A phenylalanine in a loop, with an aspartate right beside it, marks the binding site on this target, a SnoaL-like protein from Nonomuraea. The binder is a helical miniprotein of 93 residues. All structures and changes in binding described here are computed by a model that assesses predicted interfaces, and none is measured.

Target sequence: MTTRDLFDRQLAAIAGQDLEALLAQYHDDATVVRFDRVARGPAEIRELFTAYLSAKPQVDEIVSLQVTDDVIFYNAVMTIGGNRVTTYGTLVVRDGRVWRQTAAALPVT

Starting binder: SEREIQMMLIEQLVFEALIMQGRVKEEDIDMLEEAIKKAGISDPEFLKRLIQIVKNAKKNVRESVKDEKEREEYLRNLDRFQKFLEELLREAQ

Co-folded model of the target and the binder:
């Protein structure tokens, strides 16, 4: 399982609205950091992604993708909750799972 | 400019709260209204963008919240926030 394969699995889980597949990709002590929210550990990350998937996120275009052995940086255009947004994120991978993640979305005007 | 950055942060805060995190309880709306009041937002086109985010949040609540009582409560809270923004828009025009 490569770091790129993990990114592709993230995309597939989002497209399939598959909460459990998405959560399975996260390290037990993972932290996800967003603009004004920090989710630490499985319960908080489940809560975060439950809300996220309820907004029916849709990846419209992968604008940029940079992948190292253990880091993913992406820029994508998405539609989330009816809002077209430009998104940025970083995933740090440990033991084949996301260990640290940052993500932000800005509405496209 | 400092004003433009402040407006961008407010728009991002509203979007993250209402759309990304589903924060549509009364206290969430209180927090958002307070932030907007403190920032002194009066740009009509910006206020229209915020109102559209609220409308999208209402659509998401209607489509995704299964419990009728919770759904109705959340829609009331979002209606309150929309009216708050619409009043600011009227004052700005």
């Amino acid at each position: 399982m490569t770091t790129r394969d993990l990114f592709d699995r993230q995309l597939a889980a989002i497209a399939g609205q598959d909460l459990e597949a998405l959560l399975a990709q996260y390290h037990d002590d993972a932290t996800v950091v967003r603009f004004d929210r920090v989710a630490r550990g499985p319960a908080e990350i489940r809560e975060l992604f439950t809300a996220y998937l309820s907004a029916k996120p849709q990846v419209d275009e992968i604008v940029s993708l940079q992948v190292t052995d253990d880091v993913i940086f992406y820029n994508a255009v998405m539609t989330i909750g009816g809002n077209r947004v430009t998104t940025y994120g970083t995933l740090v991978v440990r033991d084949g799972r996301v260990w640290r993640q940052t993500a932000a979305a800005l509405p496209v005007t | 400019s400092e004003r433009e950055i402040q407006m961008m942060l407010i728009e991002q805060l509203v979007f993250e709260a209402l759309i990304m995190q589903g924060r549509v309880k009364e206290e969430d709306i209180d927090m958002l209204e307070e932030a907007i009041k403190k920032a002194g937002i009066s740009d009509p086109e910006f206020l229209k963008r915020l109102i559209q985010i609220v409308k999208n949040a209402k659509k998401n609540v209607r489509e995704s919240v299964k419990d009728e009582k919770e759904r109705e409560e959340y829609l009331r809270n979002l209606d309150r926030f929309q009216k708050f923004l619409e009043e600011l828009l009227r004052e700005a025009q």

The binder's first helix lies against that loop pair, F35 and D36, and against the neighbouring strands, while its third helix reaches the target's K56 and N83. Each variant applies swaps to the current lead, initially the starting binder, and is compared with it.

## Q12M

Q12, in the binder's first helix, rests against the target's F35. What does the greasier methionine do there? Predicted affinity decreases sharply, and the model cannot place the binder reliably. Methionine usually suits an aromatic neighbour, so the contacts offer no clear explanation.

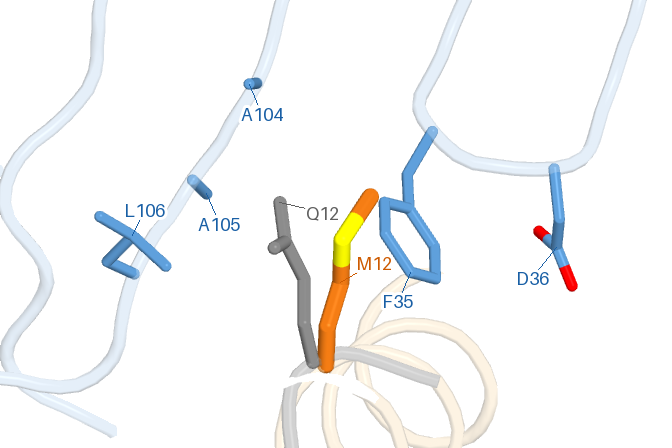
Q12M overlaid on the earlier pose near target F35 and L106, with the old side chain gray, the new one orange and target residues blue. Dashes in these pictures mark polar contacts in a single prediction; the text counts only contacts that most of the models share.

## K59E

K59, in the third helix, has no lasting contact with the target. Does reversing its charge matter? The predicted effect is strongly negative, and the binding position becomes uncertain. No lost contact accounts for this, though overall charge or helix stability might.

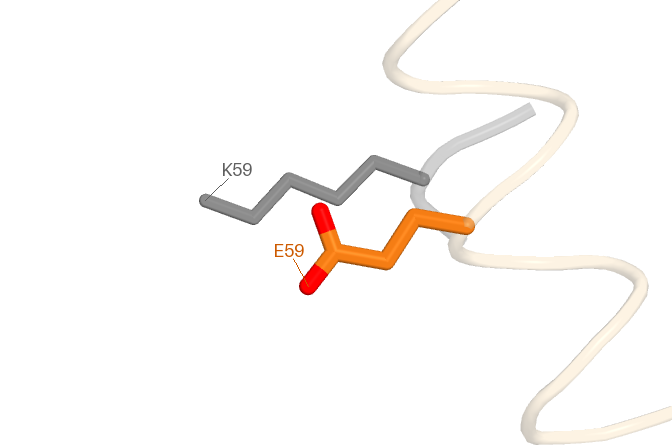
K59E, with no target residue near enough to draw.

## N56V

The binder's N56, also in the third helix, lies against the target's N83 and hydrogen-bonds to it. Can valine stand in? The swap is predicted to be very damaging, leaving no dependable complex. Valine's side chain cannot hydrogen-bond and suits helices poorly, and either could contribute.

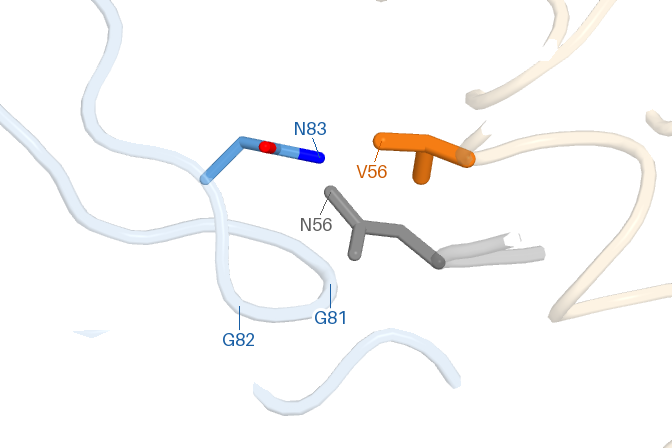
N56V beside target G81, G82 and N83.

## L13I+E16K

In the first helix, L13 and E16 both touch the target's F35, and E16 forms a salt bridge with its R34. What follows from isoleucine at 13 and lysine at 16? Predicted affinity decreases steeply, with no settled arrangement. Lysine could repel R34, but the isoleucine may share the blame.

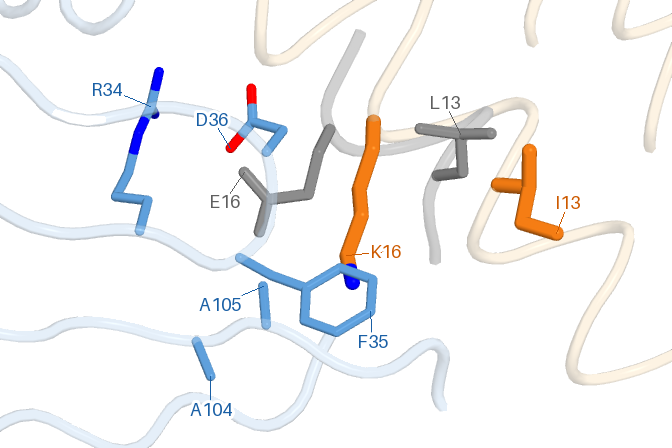
L13I+E16K near target R34, F35 and D36.

## E63M

The third helix's E63 pairs with the target's K56 in a salt bridge. How does an uncharged methionine fare? The predicted effect is heavily negative, and the binder's placement is unreliable. Losing the charge pair probably removes an anchor for this helix.

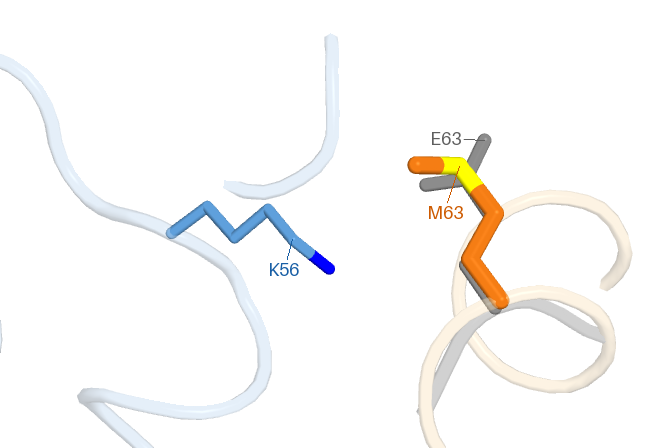
E63M overlaid on the earlier pose beside target K56.

## L13I+F15Y

The binder's L13 meets the target's F35, while F15 of the same helix sits on N83, V85 and A105. Do two conservative swaps make a difference? They are predicted to be severely damaging, and no trustworthy complex emerges. Tyrosine's hydroxyl may fit this largely nonpolar patch poorly, or isoleucine's branch may disturb the helix. The pair cannot tell us which.

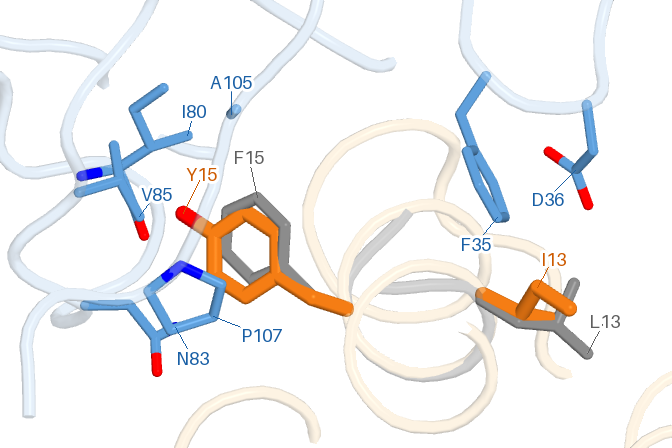
L13I+F15Y overlaid on the earlier pose near target F35, N83, V85 and A105.

## A17K

A17, in the first helix, makes no regular contact with the target. What happens with a long, positive lysine? Predicted affinity increases, and this variant becomes the current lead. K17 forms a salt bridge with the target's D36, which likely outweighs the loss of the binder's E16 bridge to R34, L9 contact with F35 and Q21 contact with R37.

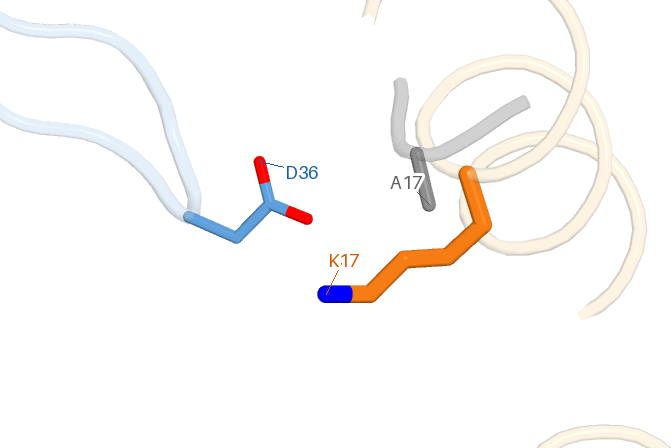
A17K beside target D36.

## R49T

The binder's R49, in the third helix, only grazes the target's T109. Will a short threonine serve? The predicted effect is strongly negative, and the model finds no convincing placement. So faint a contact hardly explains this, though threonine may weaken the helix.

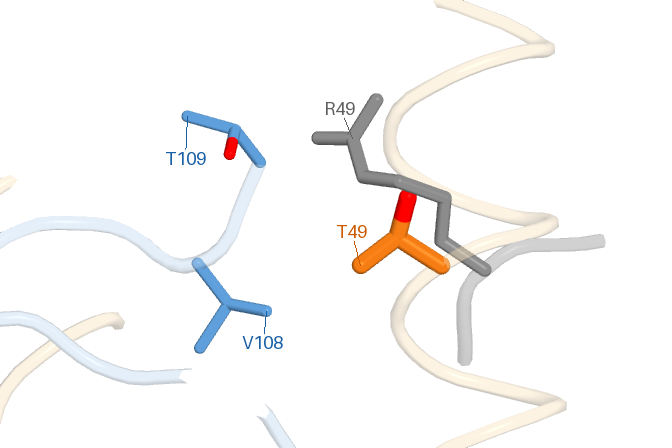
R49T near target V108 and T109.

## F15T

In the current lead, F15 covers the target's I80, N83, V85 and A105. What does a small, polar threonine do here? Predicted affinity decreases greatly, and the docking is no longer dependable. This lone swap suggests that the patch needs a large nonpolar side chain.

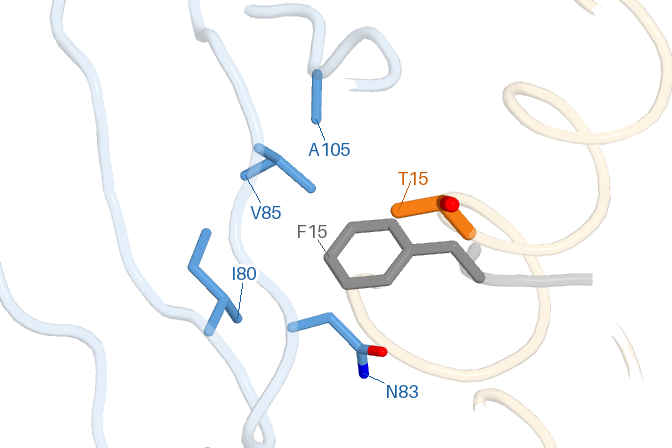
F15T facing target I80, N83, V85 and A105.

## Q12M+D30E

The binder's Q12 now touches the target's F35 and L106 and hydrogen-bonds to the backbone of A105. D30, in the second helix, has no stable target contact. How do methionine and glutamate fare together? The pair is predicted to be advantageous and joins K17 in the current lead.

M12 keeps F35 and L106 without the hydrogen bond, and E30 stays out of contact. The binder's L9 regains F35, L13 reaches D36, R49 settles on T109, and E16 loses an unfavourable charge encounter with D36. Better seating of the first helix may be the reason. Since Q12M alone fared badly in the starting binder, its effect seems to depend on K17, E30 or both, and neither new swap earns sole credit.

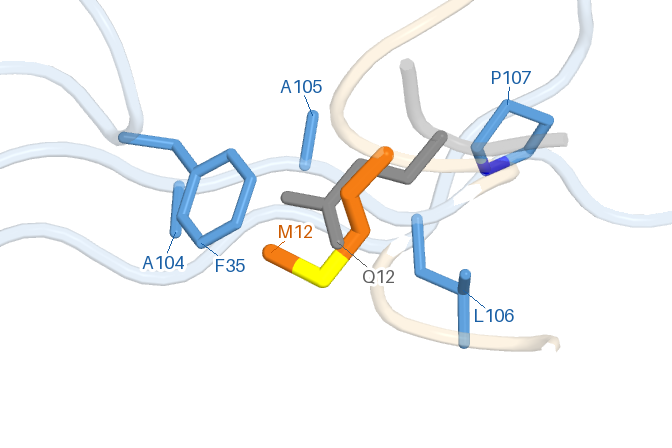
Q12M near target F35, A105 and L106.

## E11I+F15L

In the first helix, E11 lies against the target's P107, and F15 spans I80, N83, V85, A105 and P107. Can two aliphatic side chains take over? The predicted effect is sharply negative, with no reliable binding position. Leucine may cover less than the flat ring does, although the loss of E11 could matter too.

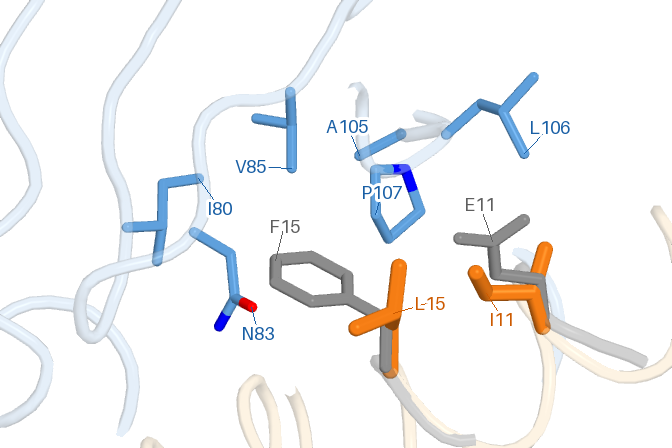
E11I+F15L overlaid on the earlier pose near target I80, V85, A105 and P107.

## E16Q+S64N

The binder's E16 now rests against the target's R34 and D36, and S64, in the third helix, against S54. What do amides at both positions bring? Predicted affinity decreases by a wide margin, and the complex is poorly defined. Glutamine may forgo some attraction to R34, or asparagine may crowd S54.

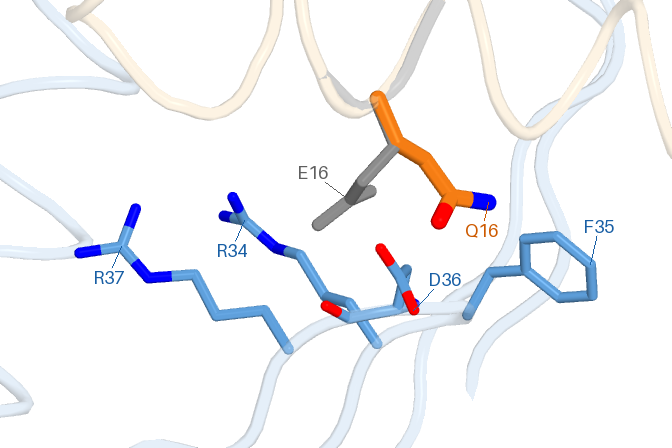
E16Q overlaid on the earlier pose near target R34 and D36.

## E16S+N60E

While the binder's E16 meets R34 and D36, its N60, in the third helix, just brushes the target's S54 and A55. What if serine and glutamate replace them? The combination is predicted to be highly damaging, and no firm placement results. Serine may be too short to keep the contacts, but the added charge at 60 is an equally untested cause.

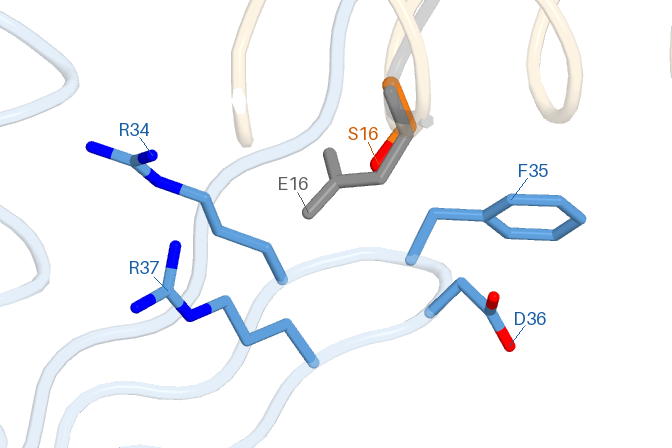
E16S overlaid on the earlier pose near target R34 and D36.

## M12E+K17F

The binder's M12 lies on the target's F35 and L106, and K17 bridges to D36. How does the interface respond to glutamate at 12 and phenylalanine at 17? Predicted affinity decreases substantially. E12 keeps the same neighbours and F17 touches F35 and D36, but the salt bridge is gone, and the binder's L9, L13 and N56 lose contacts. E16 gains a hydrogen bond to the A105 backbone, yet nears the like-charged D36. Both the lost bridge and a charge on a nonpolar surface are plausible costs.

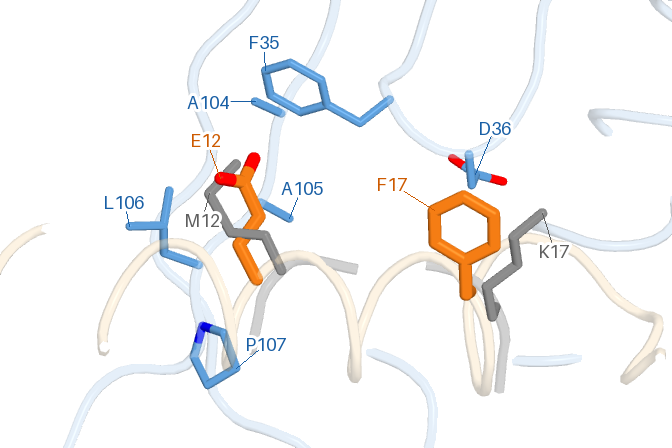
M12E+K17F near target F35, D36 and L106.

## Q21F

Q21, late in the first helix, now only skims the target's R37 and A51. What does an aromatic ring do here? The predicted effect is strongly negative. F21 leans on R37, the binder's E16 regains its bridge to R34, and M8 moves from L106 to P107. However, L9 leaves F35 and F15 leaves P107, suggesting that the helix shifts at a net cost.

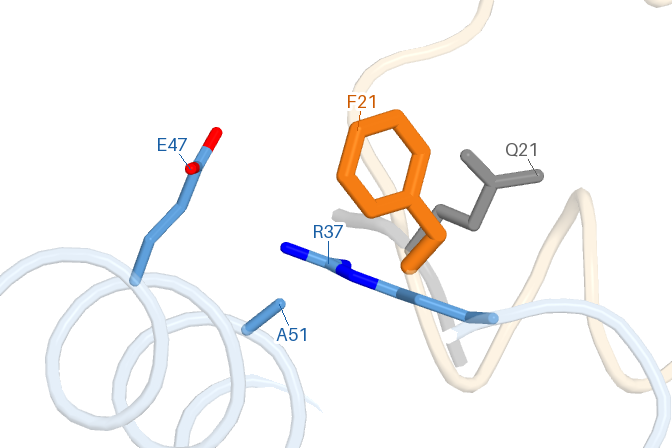
Q21F near target R37, E47 and A51.

## Q21G+R23N

The binder's Q21 is in marginal contact, and R23, in the following loop, now has no persistent target partner. Do glycine and asparagine change anything? They are predicted to be very damaging. G21 still skims the target's R37 and A51, and N23 stays clear. The binder's E16 hydrogen-bonds to the backbone of F35 and D36 but approaches D36's charge, and S64 leaves S54. Glycine may loosen the helix end, though the swaps cannot be separated.

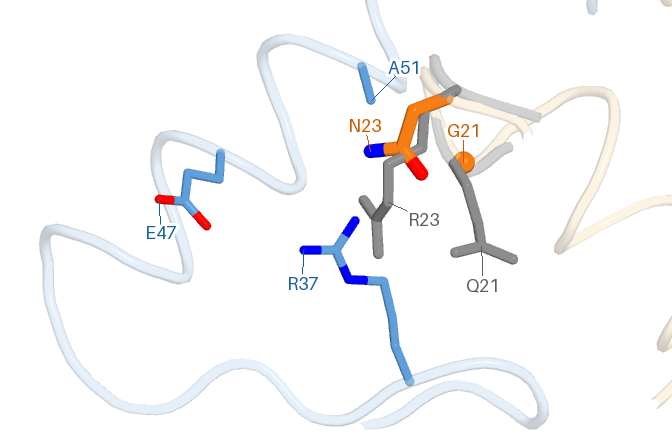
Q21G+R23N, with target R37, E47 and A51.

## L13Y+K17E

The binder's L13 touches the target's F35 and D36, and K17 pairs with D36. What comes of tyrosine at 13 and glutamate at 17? Predicted affinity decreases drastically. Y13 makes no lasting contact, and both E17 and E16 sit near the negative D36. The binder's M8, F15 and M20 lose L106, P107 and I80, respectively. Repulsion is a likely cause, perhaps compounded by the tyrosine.

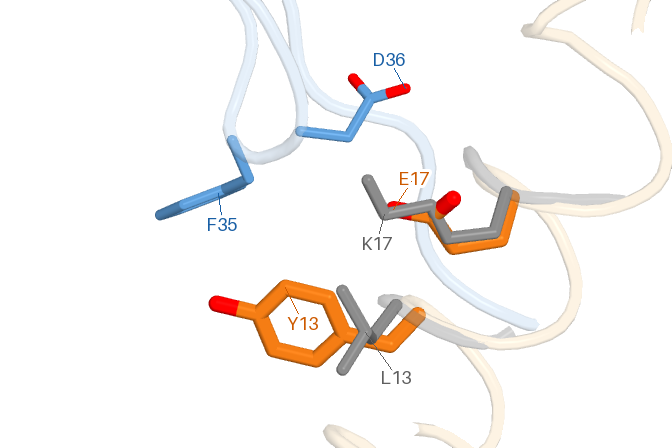
L13Y+K17E near target F35 and D36.

## What this target wants

The best design carries Q12M+A17K+D30E. Its predicted affinity is far higher than the starting binder's, and its interface is modelled with confidence.

Final binder: SEREIQMMLIEMLVFEKLIMQGRVKEEDIEMLEEAIKKAGISDPEFLKRLIQIVKNAKKNVRESVKDEKEREEYLRNLDRFQKFLEELLREAQ

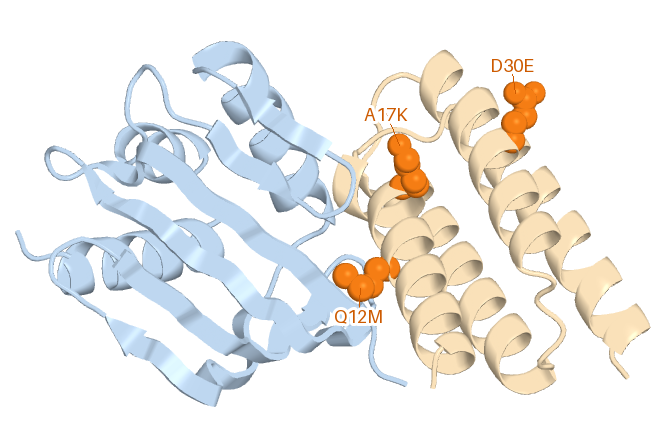
The final complex, with the target pale blue, the binder pale orange and the changed side chains as orange spheres.

The predictions favor a first helix that presents nonpolar side chains: L9, M12 and L13 around the target's F35, F15 across the patch of I80, V85, A105 and P107, and I19 and M20 on I80. Methionine at 12 is supported only alongside K17 and E30. The clearest gain is a positive side chain at 17, opposite the target's D36. The binder's E16 is best kept beside R34, though it was only ever replaced along with another residue.

In the third helix, the predictions favor a hydrogen-bonding N56 for the target's G82 and N83, and an acidic E63 for its K56. They argue against more negative charge near D36, a smaller side chain at 15 and a bulky ring at 21. Positions with little contact also call for caution, since single swaps at the binder's R49 and K59 both bring large predicted losses.